The target was a GIY-YIG domain-containing protein from Sediminicola, possibly a single domain of it.

Target sequence: MPFVYIIKSIKDDSFYIGKTFDLEQRLMYHNTVELNEGSSKSGIPWEYYFTMEVKSYFLAGKLEKHLKEVYSEQYCSDLVKYPEISQKLIEKYS

Starting minibinder sequence: SDLEDVTPADIREMLEDKAMDILLRIYFKVVRANGNDGRVKRIARRIFKKSYRAVKKYIRKRAEELEEALRRQ

Co-folded model of the target and the binder:
Amino acid sequence: MPFVYIIKSIKDDSFYIGKTFDLEQRLMYHNTVELNEGSSKSGIPWEYYFTMEVKSYFLAGKLEKHLKEVYSEQYCSDLVKYPEISQKLIEKYS
Amino acid sequence: SDLEDVTPADIREMLEDKAMDILLRIYFKVVRANGNDGRVKRIARRIFKKSYRAVKKYIRKRAEELEEALRRQ
């Protein structure tokens, strides 16, 4: 089952937005300095800030793209604070 | 449905993510089975990186071929 996620850096409070089939394993990748060759390497260590399970990988892709386009620290905070935001996003892109 | 507008590029991305997840599972299993030994981690990391890069290159090429074929329809 695919997920859209946001991780927050414990080091510098930055955010990273992604999608995966396996939340636990993907977080381990982000936090494994030896493996991580992506933009998230500089922010190790990371923890999950927001996660949502969706019915398809392609819906996850649409939602990931949307979140990256509208990204702000306030929007990420609102996603956690107001569950109806993610509910409306799922409806809009389904 | 979500599937109506799925492109070869969408499938490529999905295959790459699945390939990454599979290779990560193998990497962590190998490293844990060997007590998180530093030398094993370095070797496994090199194999993981090269394997993933090769798989991505292969998937990309096949997806480009499919995309070209679909345009000819």

All structures and binding outcomes were computed, and none was tested by experiment.

The first design changed binder Asp5 to Tyr and Phe48 to Gly, which had respectively formed a salt bridge with target Lys62 and packed against target Leu35. The variant was predicted to bind worse and was dropped, leaving the starting sequence as the working design, the base for further replacements. Neither new residue held a contact. Glycine removed hydrophobic cover from Leu35 and may also have weakened the binder's second helix.

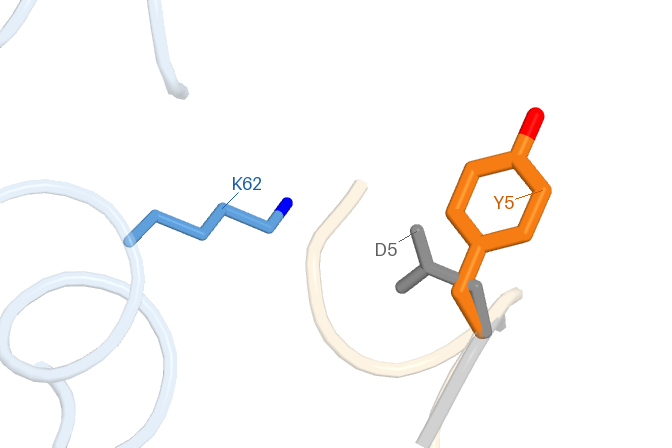
Asp5 to Tyr near target Lys62, with the old side chain gray, the new one orange and target residues blue. Only one of the repeated predictions is pictured each time, with dashes for its possible hydrogen bonds; the description keeps to bonds found in a majority of the models.

Binder Asp5, the partner of target Lys62, was changed to Asn, and Arg32, which grazed target Met28, to Glu. Following these replacements, the binder was expected to bind about as tightly as the working design, which was retained. Neither new residue made steady contact, suggesting that the Lys62 salt bridge was dispensable.

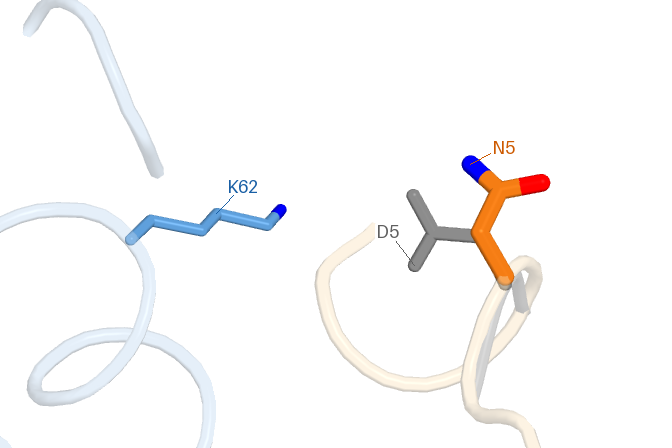
Asp5 to Asn near target Lys62.

Binder Asp17 to Leu was paired with Leu24 to Tyr. Asp17 had hydrogen-bonded to and packed against target Tyr57, and Leu24 had rested on target Gln25 and Tyr29. In models of the complex, the variant bound far less favorably and was discarded. No reliable pose emerged, so lost polarity at 17 and added bulk at 24 remained only possible causes.

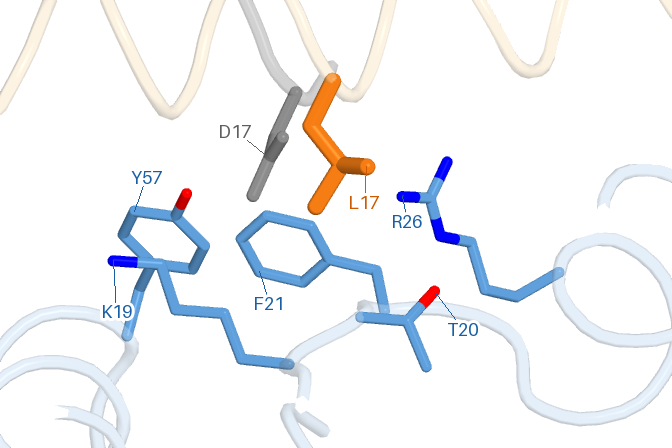
Asp17 to Leu among target Lys19, Phe21, Arg26 and Tyr57.

Binder Asp17, on target Tyr57, was changed to Ile, and Tyr27, on target Leu35, to Trp. Introducing these replacements greatly decreased predicted affinity, and neither was kept. The binder again could not be placed with confidence. Both such designs had a hydrophobic residue at 17, hinting that the site preferred a carboxylate.

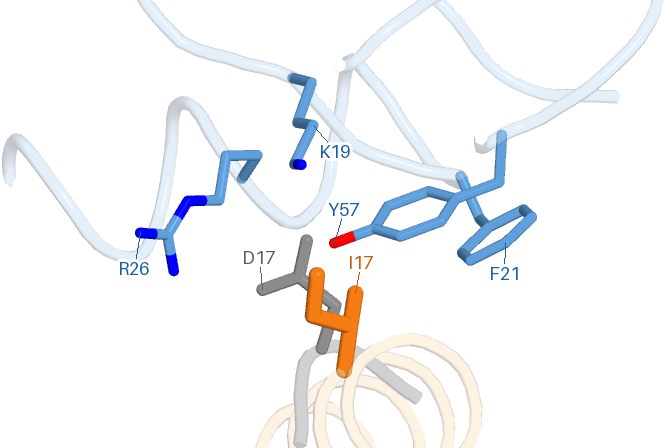
Asp17 to Ile among target Lys19, Phe21, Arg26 and Tyr57.

The binder was altered by Gly35 to Arg in a loop and Arg62 to Leu in the second helix, where neither original residue had steady target contact. Its predicted grip tightened, and this became the working design. The new residues also stayed clear of the target, so contacts did not explain the gain.

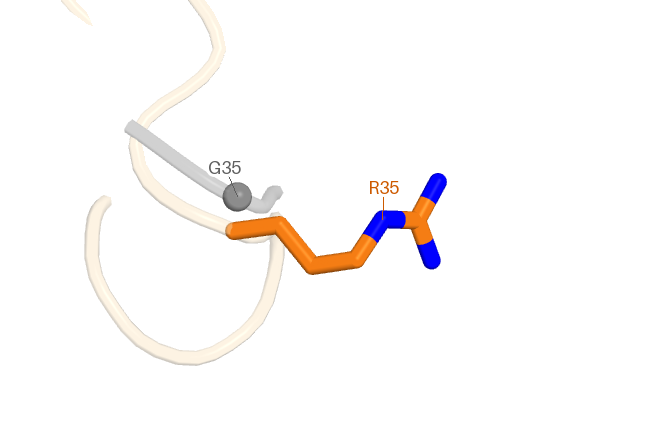
Gly35 to Arg, with no target residue near enough to draw.

Binder Met20 to Lys and Phe48 to Tyr replaced residues packed against target Tyr29 and Leu35, respectively. The binder ended up with about the same predicted binding, and the pair was not adopted. Lys20 lay against target Tyr29 and the like-charged Arg26, while Tyr48 still covered Leu35. A long chain and an aromatic ring apparently preserved the packing.

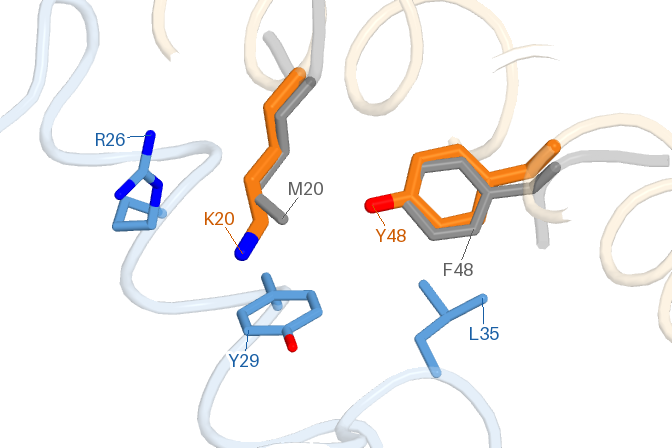
Met20 to Lys and Phe48 to Tyr with target Arg26, Tyr29 and Leu35.

Binder Asp2, hydrogen-bonded to target Ser56, was changed to Glu, and Lys41, salt-bridged to target Glu34, to Leu. The variant showed no clear predicted gain or loss and was set aside. Both interactions disappeared, and Glu2 only brushed target Lys62. A new salt bridge from binder Arg53 to target Glu37 may have compensated.

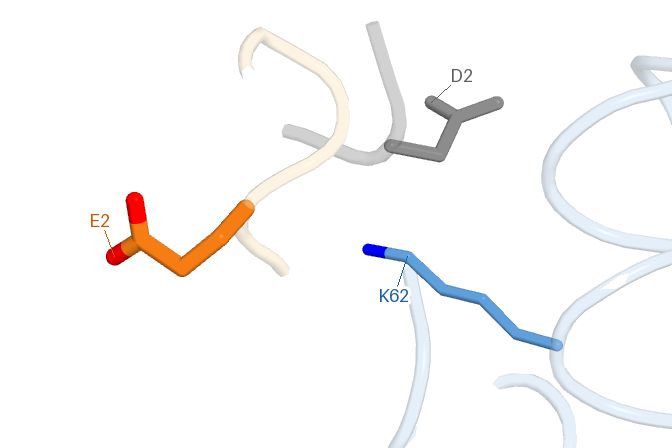
Asp2 to Glu near target Lys62, with the old binder overlaid on the new pose.

Binder Asp10 to Met and Leu24 to Ser replaced residues lying on target Phe58 and on target Gln25 and Tyr29, respectively. Afterward, the binder was expected to bind about as tightly, and the working design stood. Met10 still packed against Phe58, whereas Ser24 scarcely reached its neighbors. New polar contacts, including one from binder Asp17 to target Lys19, possibly offset the lost packing.

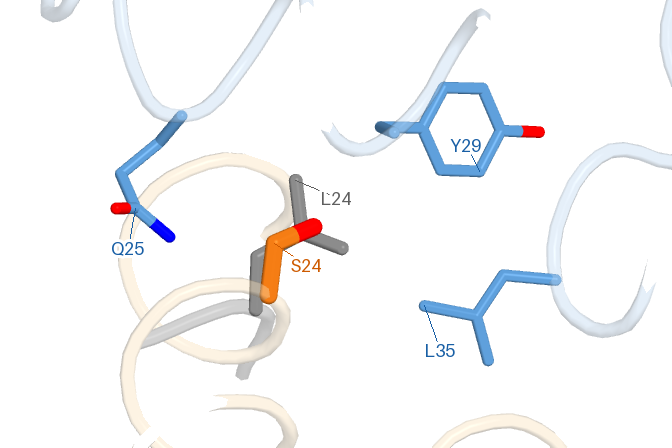
Leu24 to Ser near target Gln25, Tyr29 and Leu35.

Binder Asp17 to Lys was combined with Leu24 to Ile. In the working design, Asp17 engaged target Tyr57 and formed a salt bridge with target Arg26, while Leu24 contacted target Gln25 and Tyr29. The modelled variant bound less favorably and was rejected. Ile24 kept both contacts, but Lys17 lost the salt bridge and hydrogen bond and placed positive charge beside Arg26, the likelier cause.

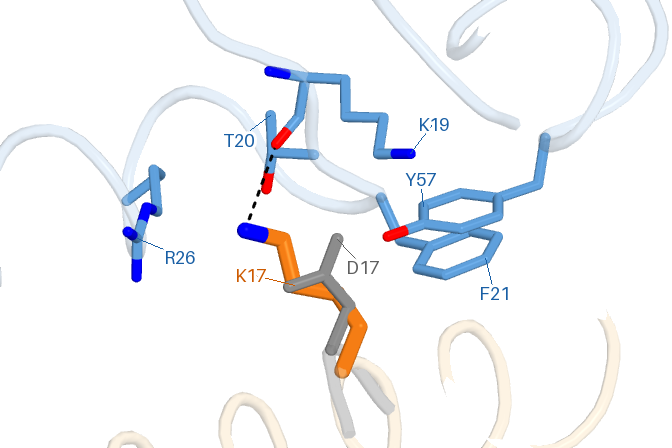
Asp17 to Lys among target Lys19, Phe21, Arg26 and Tyr57.

Binder Glu13 was changed to Leu and Arg45 to Phe. Glu13 had formed a salt bridge with target Lys19 and a backbone hydrogen bond with target Tyr57, close to the like-charged target Glu64; Arg45 had packed against target Glu34 and Leu35. Introducing the pair decreased predicted affinity, and it was dropped. Phe45 retained the packing, but Leu13 kept only the backbone bond, suggesting that pairing with Lys19 outweighed any repulsion from Glu64.

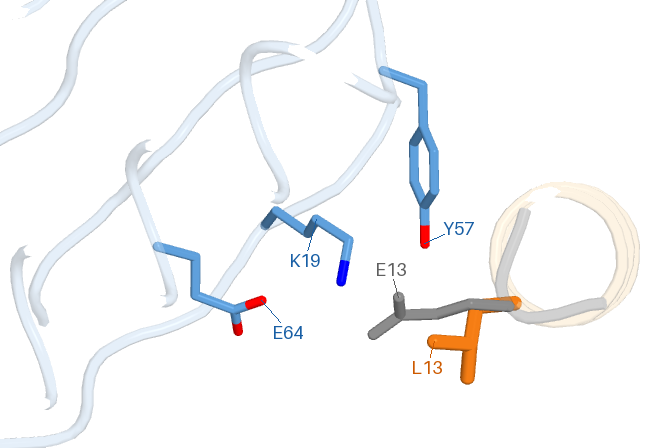
Glu13 to Leu near target Lys19, Tyr57 and Glu64.

The binder was altered by Ser1 to Tyr and Met20 to Ala, replacing a glancing contact with target Lys62 and packing against target Tyr29. Its predicted grip loosened, and neither replacement was kept. Tyr1 settled on target Ser56, while binder Asp2, Leu3 and Asp5 lost contacts and Ala20 no longer reached Tyr29. Either the disturbed N-terminal loop or the shortened side chain could have been responsible.

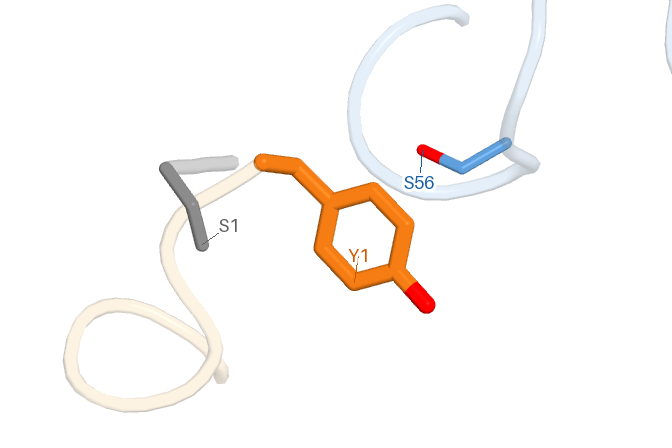
Ser1 to Tyr beside target Ser56.

Binder Val6, on target Phe58, was changed to Tyr, and Asp17, bonded to target Arg26 and Tyr57, to Pro. The binder ended up with worse predicted binding, so the working design remained. Tyr6 stayed on Phe58. Pro17 packed against Tyr57 and made a backbone hydrogen bond to Arg26, but could not form the salt bridge and may have strained the first helix.

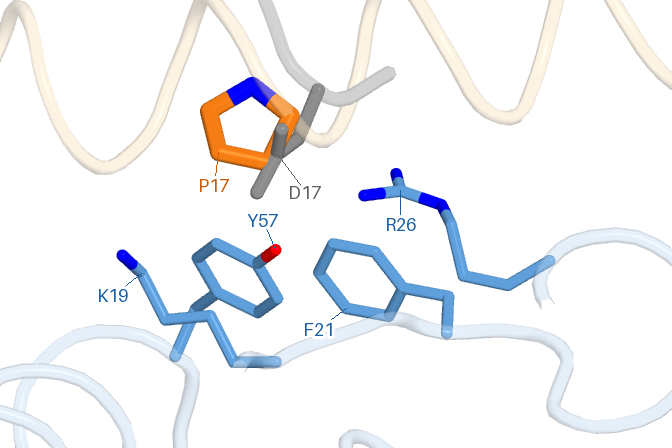
Asp17 to Pro among target Lys19, Phe21, Arg26 and Tyr57.

Binder Ile11 to Val and Phe48 to Arg replaced residues packed against target Phe58 and Leu35, respectively. The variant was predicted to bind worse and was discarded. Both new residues made only marginal contact, and the salt bridge from binder Asp17 to target Arg26 disappeared. Together with the Gly and Tyr variants, this suggested that position 48 preferred an aromatic ring.

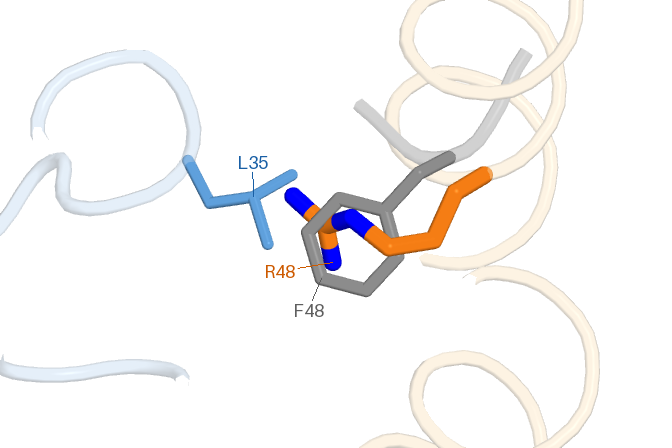
Phe48 to Arg beside target Leu35.

Binder Asp5, paired with target Lys62, was changed to Ser, and Val6, on target Phe58, to Met. Following these replacements, predicted binding was about as tight as before, and they were not carried forward. Both new residues and binder Asp2 packed against Phe58, while binder Leu3, Ile11 and Met14 left it, apparently trading one set of contacts for another.

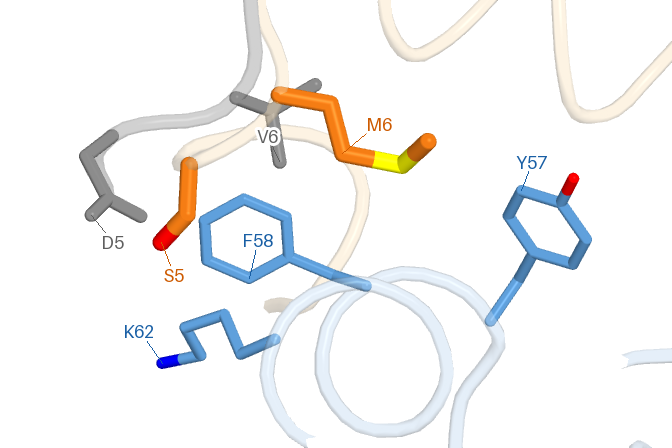
Val6 to Met and Asp5 to Ser near target Tyr57, Phe58 and Lys62.

Binder Asp21 to Thr was paired with Lys61 to Arg. Asp21 had formed a salt bridge with target Arg26 and a backbone hydrogen bond with target Gln25; Lys61 had no steady contact. The modelled variant bound more favorably and became the working design. Thr21 only skimmed target Thr20, Phe21, Asp22 and Arg26, and Arg61 remained off the interface. No new bond explained the gain, although removing an acid near target Asp22 might have helped.

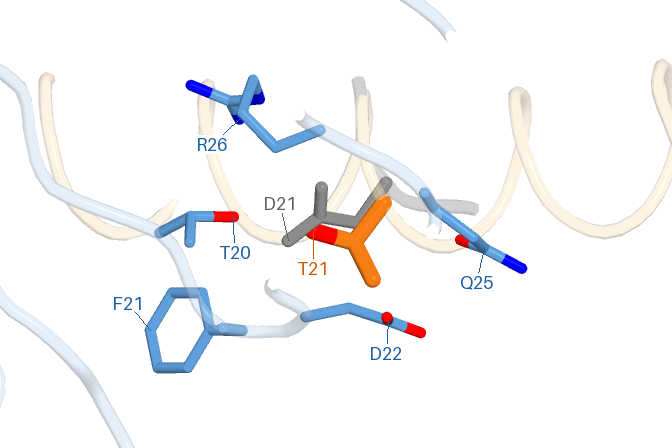
Asp21 to Thr near target Thr20, Phe21, Asp22, Gln25 and Arg26.

Binder Asp17 was changed to Glu and Lys18 to Met. Both had packed against target Phe21, and Asp17 had also bonded to target Arg26 and Tyr57. Introducing the pair increased predicted affinity, and it was adopted. Glu17 kept the Arg26 salt bridge, hydrogen-bonded to target Thr20 instead of Tyr57, and packed against all four residues, while Met18 stayed on Phe21. The acid's longer reach and an uncharged neighbor for the ring could each have contributed.

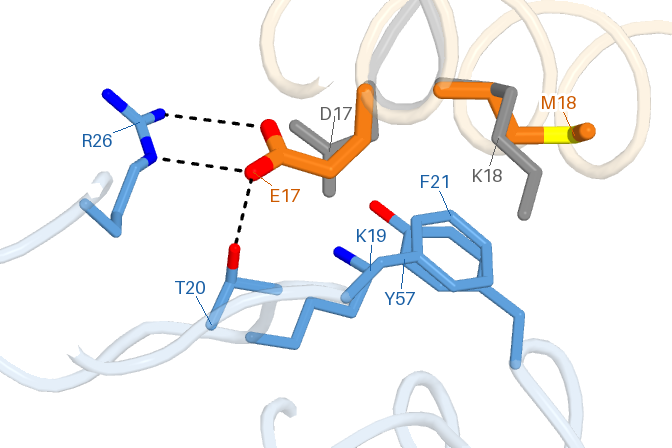
Asp17 to Glu and Lys18 to Met among target Thr20, Phe21, Arg26 and Tyr57.

This design was the best overall, with a confidently modelled interface and far better predicted binding than the start. It carried Asp17 to Glu, Lys18 to Met, Asp21 to Thr, Gly35 to Arg, Lys61 to Arg and Arg62 to Leu.

Final sequence: SDLEDVTPADIREMLEEMAMTILLRIYFKVVRANRNDGRVKRIARRIFKKSYRAVKKYIRRLAEELEEALRRQ

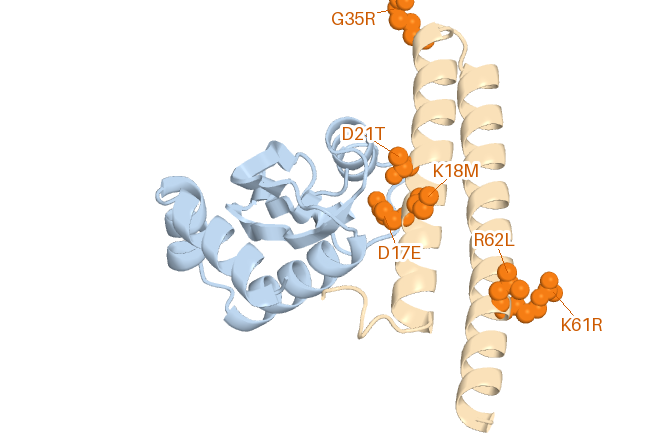
The final complex, with the target pale blue, the binder pale orange and side chains differing from the start as orange spheres.

Although replacements were only tested in pairs, the predictions favored acids at binder positions 13 and 17, facing target Lys19 and Arg26, with Glu at 17 in the best design. They also favored an aromatic residue at 48 against target Leu35, a long side chain at 20 against target Tyr29, and Thr at 21. In the best model, binder Met14 and Met18 covered target Phe21, binder Leu3, Val6, Asp10 and Met14 surrounded target Phe58, and binder Arg25 and Lys49 paired with target Asp22 and Glu37. Salt bridges from binder positions 5 and 41 appeared dispensable. The predictions argued against designs with Leu, Ile, Lys or Pro at binder position 17, Leu at 13, Ala at 20, or Gly or Arg at 48.